# Shaping an antibody Fv against a HypC-family chaperone

The most distinctive residue of the site was a tryptophan, set in a helical stretch near the C-terminus of the target, a HypC/HybG/HupF family hydrogenase formation chaperone from Planctomycetota. The structures below and the direction of every shift in binding came from computation, and none was checked by experiment.

Target sequence: MCLAIPGRVVRWIERESPFCEAEIQFFEVYRKCNMSCVPEAEEGDYVIVHAGVAISKVDTAIAEQLLIEISSSDVWDELHGSEA

Starting Fv: VH: QVQLVQSGAEVKKPGSSVKVSCKASGGTFRNFTISWVRQAPGQGLEWMGGILIILDRTNYAQKFQGRVTITADESTSTAYMELSSLRSEDTAVYYCARGELILIRAFDIWGQGTMVTVSS VL: DIQMTQSPSTLSASVGDRVTITCRASRDIYIDLAWYQQKPGKAPKLLIYLASRLQSGVPSRFSGSGSGTEFTLTISSLQPDDFATYYCQQTIGSYPSTFGGGTKVEIK

Folding the sequences together gives this model.
Amino acid sequence: MCLAIPGRVVRWIERESPFCEAEIQFFEVYRKCNMSCVPEAEEGDYVIVHAGVAISKVDTAIAEQLLIEISSSDVWDELHGSEA
Amino acid sequence: QVQLVQSGAEVKKPGSSVKVSCKASGGTFRNFTISWVRQAPGQGLEWMGGILIILDRTNYAQKFQGRVTITADESTSTAYMELSSLRSEDTAVYYCARGELILIRAFDIWGQGTMVTVSS
Amino acid sequence: DIQMTQSPSTLSASVGDRVTITCRASRDIYIDLAWYQQKPGKAPKLLIYLASRLQSGVPSRFSGSGSGTEFTLTISSLQPDDFATYYCQQTIGSYPSTFGGGTKVEIK
Repeated sequence: MCLAIPGRVVRWIERESPFCEAEIQFFEVYRKCNMSCVPEAEEGDYVIVHAGVAISKVDTAIAEQLLIEISSSDVWDELHGSEA
Repeated sequence: QVQLVQSGAEVKKPGSSVKVSCKASGGTFRNFTISWVRQAPGQGLEWMGGILIILDRTNYAQKFQGRVTITADESTSTAYMELSSLRSEDTAVYYCARGELILIRAFDIWGQGTMVTVSS
Repeated sequence: DIQMTQSPSTLSASVGDRVTITCRASRDIYIDLAWYQQKPGKAPKLLIYLASRLQSGVPSRFSGSGSGTEFTLTISSLQPDDFATYYCQQTIGSYPSTFGGGTKVEIK
């Protein structure tokens, strides 16, 4: 079972194919992700990320709900280091 | 429509504490962030701290660390800010404000403000 | 803490003028900047979030731009209702959140 994580596009690094790359915010953590599947995404948009690749855009309300659910799970601990 | 209604104006002596309430109506309170922002007469806006209600996670501006306590009561949809060891410089209007989105901390809904006057 | 430097502190303008207010962050805040309008005796009102996105119900004469450390708020044609004080705020996910010092837009 593969984990897909919602994140927010905060900075495009390279928009031209094949090296499409942007910085993505996952709650309070920032990571570079491949953007080849979502070349139309703009900074401030939410995307679903799997294995370092942004695979689709997602509605803001849905993305935020998913992030709230993830923030109470093991994924949150892995992203930010365990607090327990 | 989400609204935030704050408790009334207070006059306090130096060294005492004040607790201001912020009652939300509408929306899903547990999904809010609630911040407290104050404004001294003729001055700018100063962020004091905030709470991410669903996680009961608070953060405070360094200036207020140790003097401010922010809490939320989900059963009454009410957030609170308590400021202790009051001094004349704490005279200000205190606002509560809602962050609509957990990742976006912009404040789209504000309370009406609570004037707190600290005088001998 | 992230310092937000707002300029000018006061601006005199006439109805119909194009007004530009700037805000500089002491470090990279990506696009995480909001703009507020405040009138005397009133709570602030959100105008712009994520540097450039217009809040619902805000007139289209307001616009925002910038990323990284330098941001602008523009009022394309100043209206009587726009005489107010404007604040920027950094909204990056880290705490604490900080405001600029404000820009008072006054009638010339």

Numbering runs sequentially along each chain, without an antibody scheme. Binder residues carry VH or VL, and all others belong to the target. Each trial was built on the baseline, the best design up to that point.

## Trial 1

VL Ile31Gln/Ile92Phe/Tyr95Ser replaced isoleucines resting on Glu43 and target Tyr30, respectively, and a tyrosine with no lasting contact. The set was predicted to weaken binding and was dropped. The glutamine hydrogen-bonded to Glu43 and the Val10 backbone, the phenylalanine stayed on target Tyr30, and the serine found no partner. The new bonds may not have repaid the cost of stripping water from an amide.

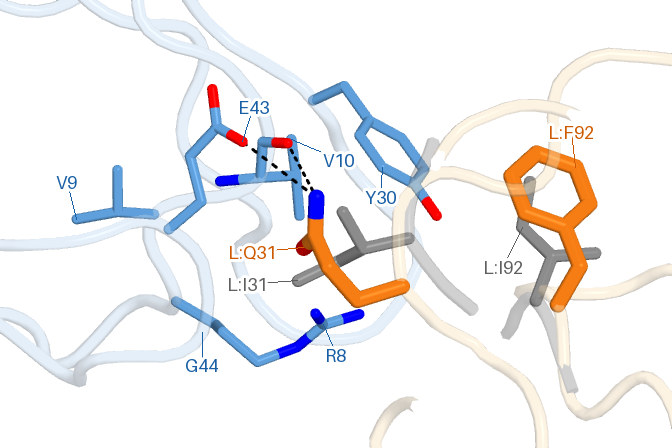
VL Ile31Gln/Ile92Phe, with old side chains gray, new ones orange, and target residues including Val10, Tyr30 and Glu43 blue. In every panel, a dashed line is a polar contact in that particular model; the description keeps to bonds found in a majority of the models.

## Trial 2

VH Leu55Ser/Arg105Thr and VL Tyr30Asn replaced a leucine on Ser71, an arginine paired with Glu28, and a ring lying across target Val10, Arg11, Glu23 and Tyr30. Binding was predicted to weaken sharply, so the starting design stayed. The complex could not be modelled reliably, leaving no new contacts to interpret.

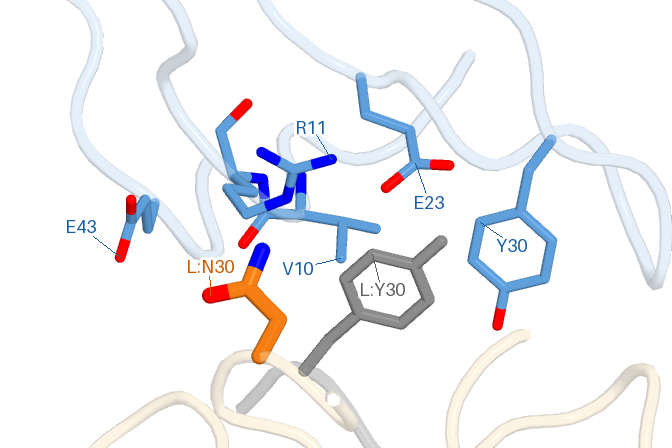
VL Tyr30Asn with target Val10, Arg11, Glu23 and Tyr30.

## Trial 3

In VH Ile102Leu with VL Arg53Gly, the old isoleucine had touched Phe27, while the arginine had bonded to the Glu43 backbone, lain against Gly44 and paired with Asp45. The changes were predicted to weaken binding and were discarded. The leucine met Ala63, Glu64 and Leu67 and made a backbone hydrogen bond to Tyr46, but VH Leu103 left Leu67 and the glycine held nothing. Losing the arginine's network probably outweighed any gain.

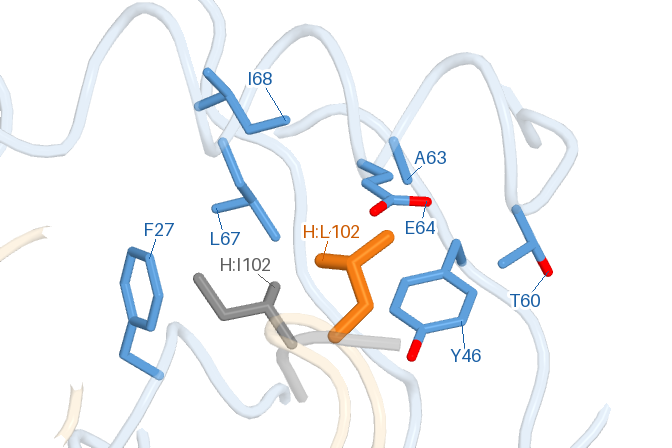
VH Ile102Leu among target Phe27, Tyr46, Glu64 and Leu67.

## Trial 4

VH Leu101Gln and VL Tyr30Lys/Arg53Ser changed a leucine on Thr60 and Glu64, the tyrosine bonded to Glu23, and the arginine paired with Asp45. This combination was predicted to weaken binding, and the baseline held. The glutamine added a hydrogen bond to Tyr46. The lysine paired with Glu23 but sat near Arg11, and the serine made no stable contact. Repulsion and the lost Asp45 bridge were plausible costs.

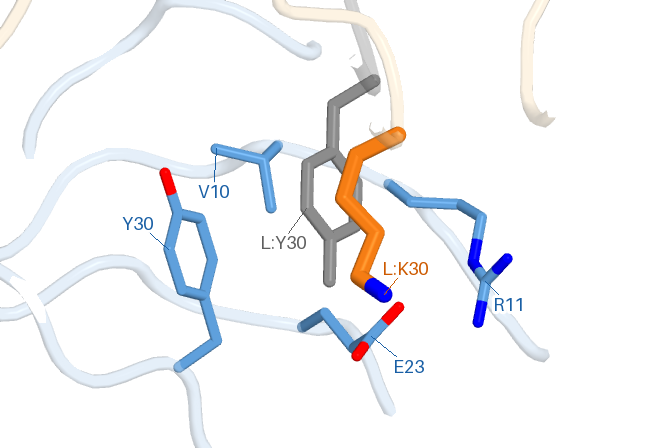
VL Tyr30Lys beside target Val10, Arg11 and Glu23.

## Trial 5

VH Ile54Phe/Ile102Asn and VL Leu50Ser altered isoleucines on Ile68 and Phe27, respectively, and a leucine grazing Arg8 and Gly44. Binding was predicted to weaken, and none was kept. The phenylalanine moved to Ser71, the asparagine remained on Phe27, and the serine hydrogen-bonded to Arg8. Several neighbours gained contacts, so the cause was unclear, though an amide may have suited Phe27 poorly.

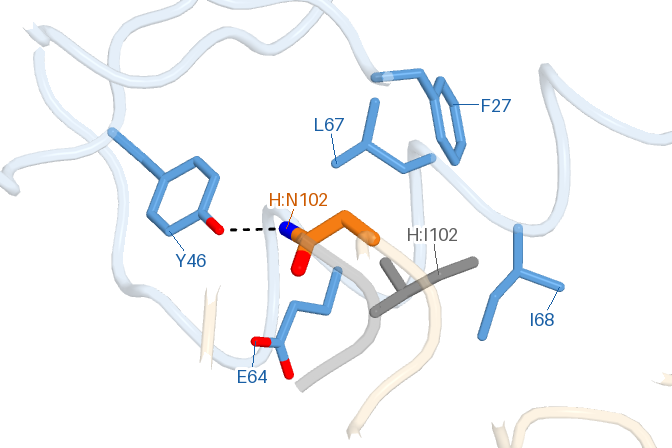
VH Ile102Asn with target Phe27, Tyr46 and Glu64.

## Trial 6

VH Ile54Leu/Leu103Phe exchanged the isoleucine on Ile68 and a CDR-H3 leucine nestled among Gln25, Phe27, Tyr46 and Leu67. The pair was predicted to leave binding essentially unchanged and was not adopted. VH Leu54 kept Ile68, while the new ring touched Phe27, Glu64 and Leu67, apparently trading one nonpolar fit for a comparable one.

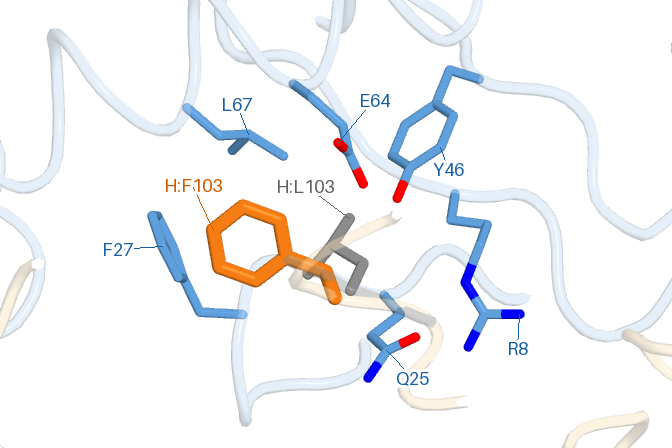
VH Leu103Phe among target Gln25, Phe27, Tyr46 and Leu67.

## Trial 7

VH Arg57Met and VL Gly93Asp replaced an arginine salt-bridged to Glu28 and a glycine skimming target Gln25, Glu28 and Tyr30. They were predicted to weaken binding and were set aside. Neither new residue engaged the target, and VH Leu103 shifted from Phe27 to Glu64. Removing a positive charge and adding a negative one probably both worked against an approach to Glu28.

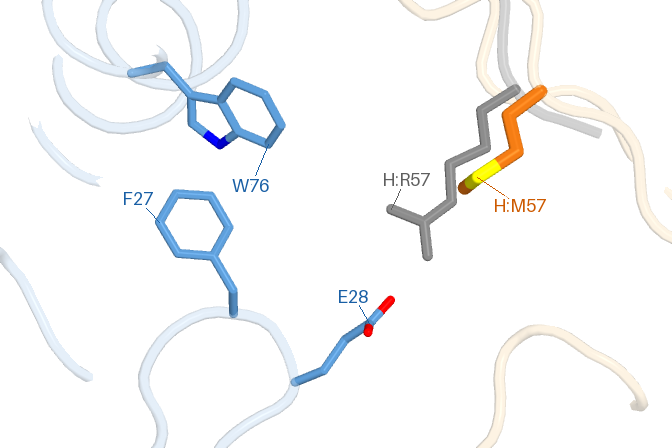
VH Arg57Met with target Phe27, Glu28 and Trp76.

## Trial 8

VH Leu55Arg/Glu100Thr/Ile102Ala changed the leucine on Ser71, a glutamate at the edge of Glu64, and the isoleucine on Phe27. Together they were predicted to strengthen binding, and this design became the baseline.

The arginine hydrogen-bonded to the Ser71 backbone, lay against Trp76 and formed a salt bridge with Asp77. The alanine settled against Tyr46 and Glu64, bonding to them through its backbone. VH Leu101 gained Leu67 and a backbone bond to Glu64, while VH Leu103 released Phe27 and Tyr46. A smaller side chain and one less acid may have let CDR-H3 approach Glu64, but their share could not be separated from the arginine's.

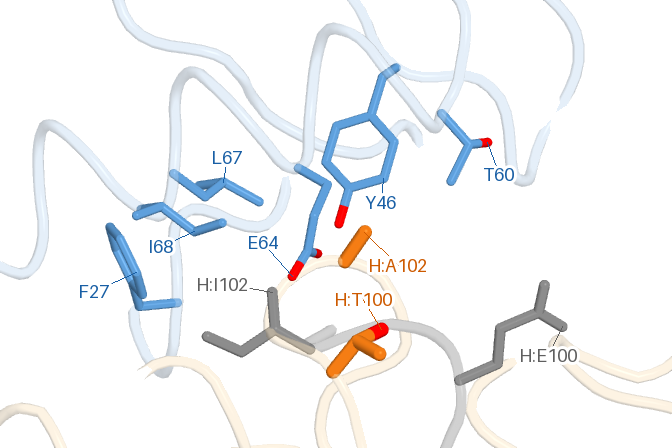
VH Glu100Thr/Ile102Ala with target Phe27, Tyr46 and Glu64.

## Trial 9

VH Leu52Phe and VL Gly93Ala enlarged a leucine that now touched Trp76 and a glycine whose backbone bonded to target Tyr30. Binding was predicted to strengthen, and both were carried forward. The phenylalanine covered Ser71 as well as Trp76, and the alanine kept the backbone bond while reaching Glu28. Each seemed to fill a little spare room without sacrificing an existing contact.

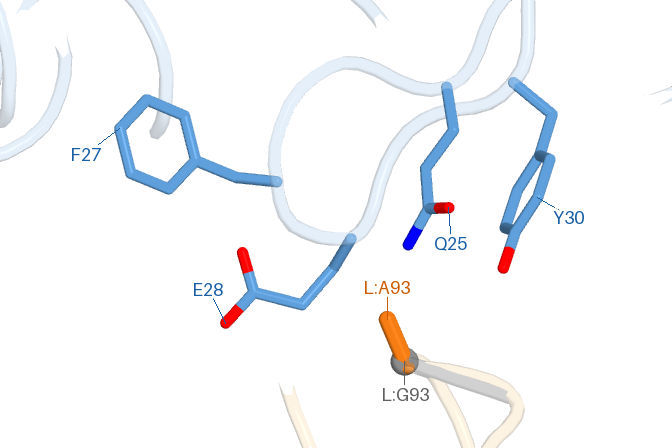
VL Gly93Ala beside target Gln25, Glu28 and Tyr30.

## Trial 10

VH Asn31Trp/Arg57Asn and VL Asp28Glu replaced an asparagine on Ile68, an arginine that lay on Trp76 and paired with Glu28 and Glu83, and an aspartate paired with Arg11. The set was predicted to weaken binding greatly and was dropped. The tryptophan kept Ile68, but VH Asn57 only brushed Glu28 and VL Glu28 scarcely met Arg11. Losing salt bridges on both chains was the likely cause.

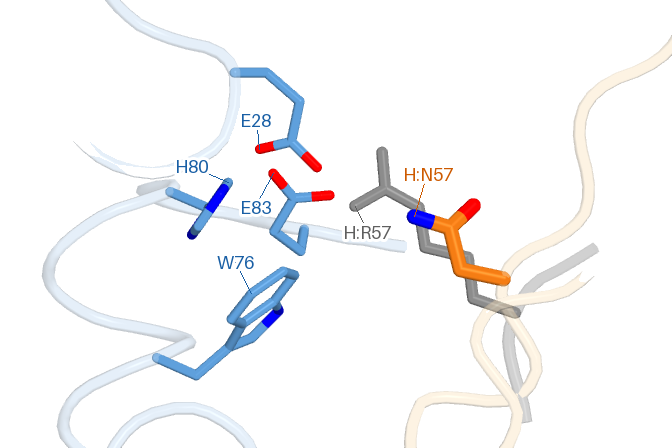
VH Arg57Asn with target Glu28, Trp76 and Glu83.

## Trial 11

VH Phe52Lys/Thr100His changed the ring on Ser71 and Trp76 and a threonine in marginal contact with Glu64. Binding was predicted to weaken, leaving the baseline in place. The lysine only grazed Trp76, the histidine remained peripheral, and VH Leu101 lost Leu67. The indole of Trp76 probably preferred a nonpolar neighbour at this position.

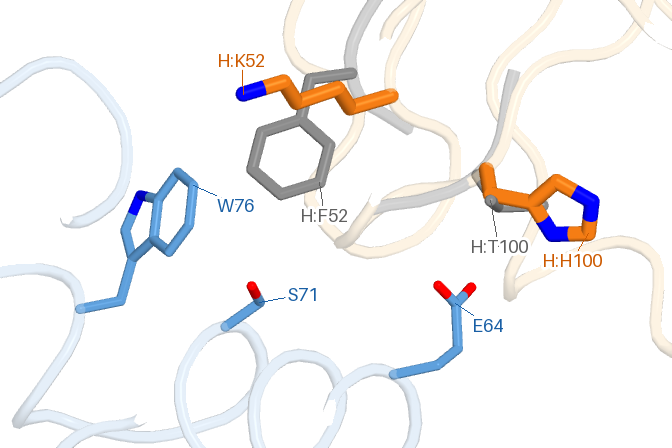
VH Phe52Lys/Thr100His with target Glu64, Ser71 and Trp76.

## Trial 12

VL Tyr30Asp/Leu50Tyr/Ile92Trp altered the ring spanning the target's strands, a leucine on Arg8, and the isoleucine on target Tyr30. These changes were predicted to weaken binding severely and were not retained. The new aromatics kept their predecessors' partners. The aspartate paired with Arg11 but lay close to Glu23, and VL Asp28 lost its own Arg11 bridge. The added acid seemingly competed for one charge while being repelled by the other.

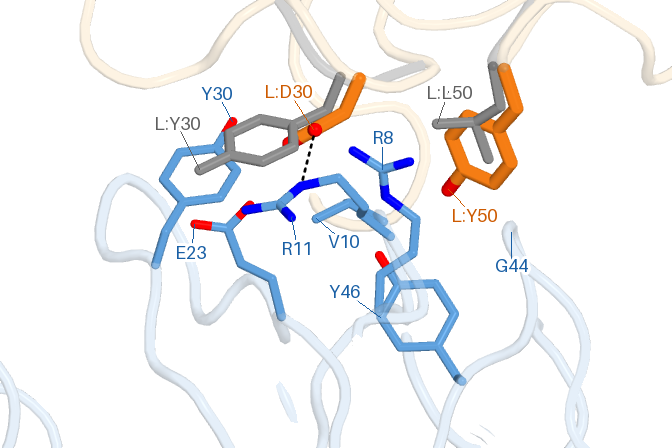
VL Tyr30Asp/Leu50Tyr with target Arg8, Arg11, Glu23 and Gly44.

## Trial 13

VH Ile54Trp and VL Tyr30Trp put indoles in place of an isoleucine on Ile68 and Ser71 and the tyrosine bonded to Glu23. Binding was predicted to weaken markedly, so the baseline stood. VL Trp30 preserved the packing but lacked the hydrogen bond. VH Trp54 lost Ile68, and CDR-H3 loosened its hold on Glu64, suggesting that the extra bulk disturbed the fit along the helix.

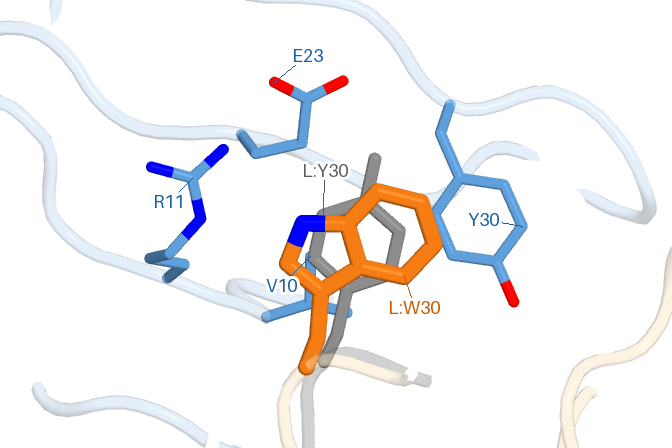
VL Tyr30Trp against target Val10, Arg11, Glu23 and Tyr30.

## Trial 14

VH Arg30Lys/Asn31Phe and VL Asp32Tyr replaced an arginine skirting Ser72, the asparagine on Ile68, and an aspartate hydrogen-bonded to target Tyr30. The trio was predicted to weaken binding greatly and was discarded. No dependable arrangement of the complex emerged, so crowding by the new rings remained only a guess.

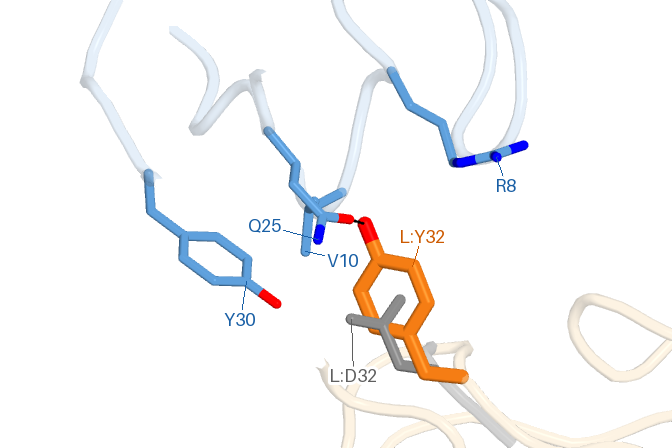
VL Asp32Tyr with target Arg8, Gln25 and Tyr30.

## Trial 15

VH Leu101Tyr/Ala102Leu and VL Tyr30Asn changed the leucine on Leu67 and Ile68, the alanine tucked against Tyr46 and Glu64, and the ring over the strands. Binding was predicted to weaken steeply, and none was kept. VH Tyr101 lay on Thr60 and Glu64, while VH Leu102 took over Leu67 and Ile68 and gave up Tyr46. The asparagine held only Val10. Larger residues probably displaced CDR-H3 just as VL lost much of its packing.

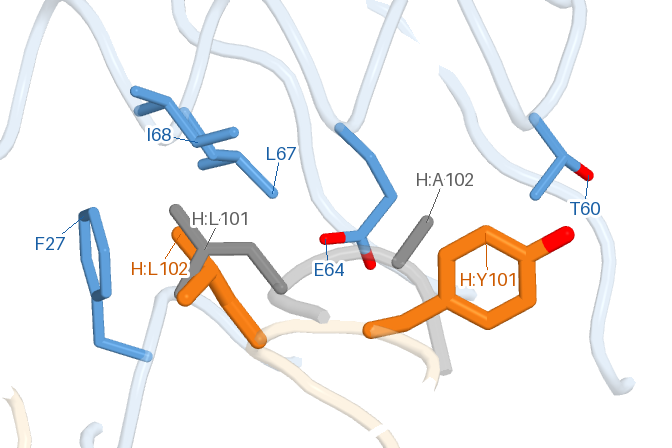
VH Leu101Tyr/Ala102Leu near target Thr60, Glu64, Leu67 and Ile68, with the old binder superposed on the new pose.

## Trial 16

In VH Leu101Arg with VL Asp28Ser, the leucine had covered Leu67 and Ile68 with its backbone bonded to Glu64, and the aspartate had paired with Arg11. The pair was predicted to weaken binding by a wide margin and was dropped. The arginine salt-bridged to Glu64, but the loop's backbone bonds to that residue vanished, and the serine found no partner. The new ion pair apparently could not replace the close helix fit and the Arg11 bridge.

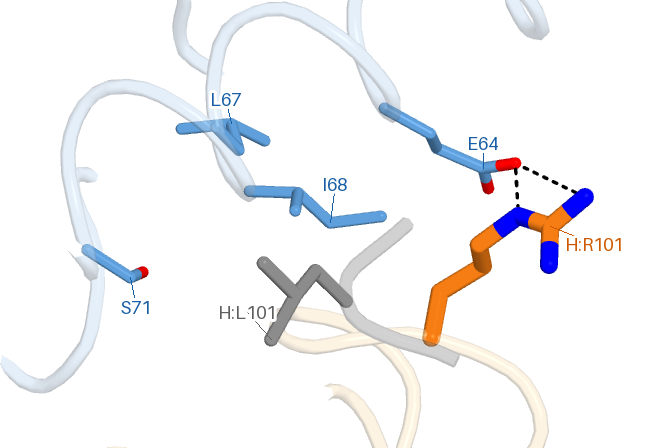
VH Leu101Arg beside target Glu64, Leu67 and Ile68.

## Trial 17

VH Phe52Met/Ile104Leu/Ala106Ile replaced the ring on Ser71 and Trp76, an isoleucine on Gln25, and an alanine without a persistent contact. The combination was predicted to strengthen binding and became the baseline. The methionine kept Trp76 while VH Arg55 closed onto Ser71, the leucine reached Phe27, and VH Ile106 stayed off the target. VL Tyr30 lost its bond to Glu23. Better nonpolar packing was plausible, but the contacts singled out no one change.

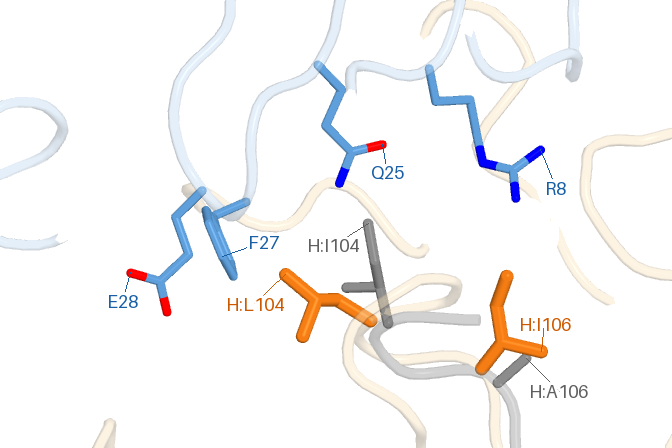
VH Ile104Leu/Ala106Ile with target Gln25, Phe27 and Glu28.

## Trial 18

VH Arg30Lys/Leu101Pro changed the arginine at the fringe of Ser72 and the leucine engaging Glu64, Leu67 and Ile68. They were predicted to weaken binding and were not adopted. The lysine made no lasting contact. Proline kept Leu67 and Ile68 but lost the backbone bond to Glu64, probably because it has no amide hydrogen to donate. A new bond from VH Thr100 to Glu64 did not appear to compensate.

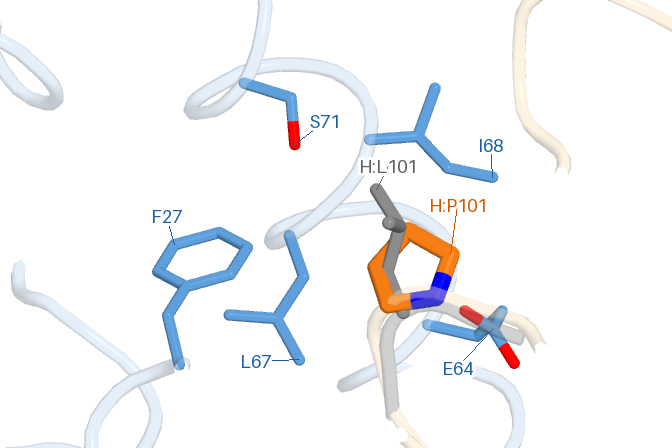
VH Leu101Pro beside target Glu64, Leu67 and Ile68.

## The final design

The best design came from trial 17 and carried VH Leu52Met/Leu55Arg/Glu100Thr/Ile102Ala/Ile104Leu/Ala106Ile and VL Gly93Ala. Together these were predicted to strengthen binding greatly over the start, and the interface was modelled with confidence.

Final Fv: VH: QVQLVQSGAEVKKPGSSVKVSCKASGGTFRNFTISWVRQAPGQGLEWMGGIMIIRDRTNYAQKFQGRVTITADESTSTAYMELSSLRSEDTAVYYCARGTLALLRIFDIWGQGTMVTVSS VL: DIQMTQSPSTLSASVGDRVTITCRASRDIYIDLAWYQQKPGKAPKLLIYLASRLQSGVPSRFSGSGSGTEFTLTISSLQPDDFATYYCQQTIASYPSTFGGGTKVEIK

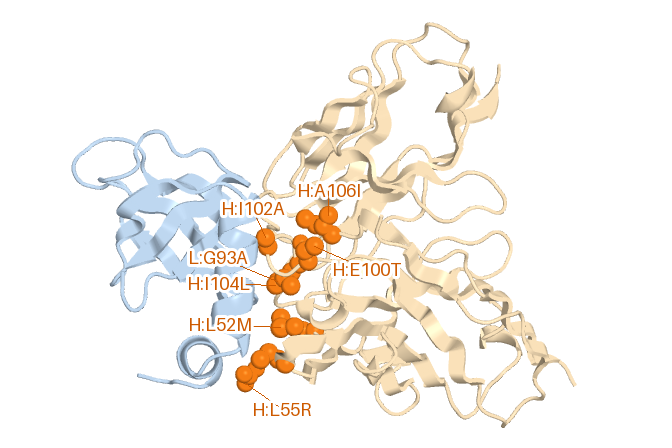
The whole final complex, with the target pale blue, the binder pale orange, and side chains that differ from the start as orange spheres.

## What the target wanted

Because changes always came in groups, the preferences at single positions were inferences. Along the target's helices, the predictions favored a close-fitting CDR-H3: VH Leu101 on Leu67 and Ile68, a small VH Ala102 against Tyr46, and a backbone free to bond to Glu64. Nearby, VH Leu104 covered Phe27. In CDR-H2 they favored a nonpolar methionine or phenylalanine at VH 52 against Trp76, a medium aliphatic residue at VH 54, and arginines at VH 55 and VH 57, long enough to lie on that tryptophan while reaching Asp77 and Glu28.

Across the strands and loops, they favored VL Asp28 opposite Arg11, VL Arg53 opposite Asp45, and VL Asp32, VL Ile92 and a small VL Ala93 around target Tyr30. At VL 30 they favored tyrosine, a neutral ring able to lie across the opposite charges of Arg11 and Glu23.

The predictions went against designs that replaced that tyrosine or VH Leu101, put large rings at VH 31 or VH 54, placed a charge at VH 52 or VL 93, or gave up the salt bridges of VH Arg57, VL Asp28 or VL Arg53.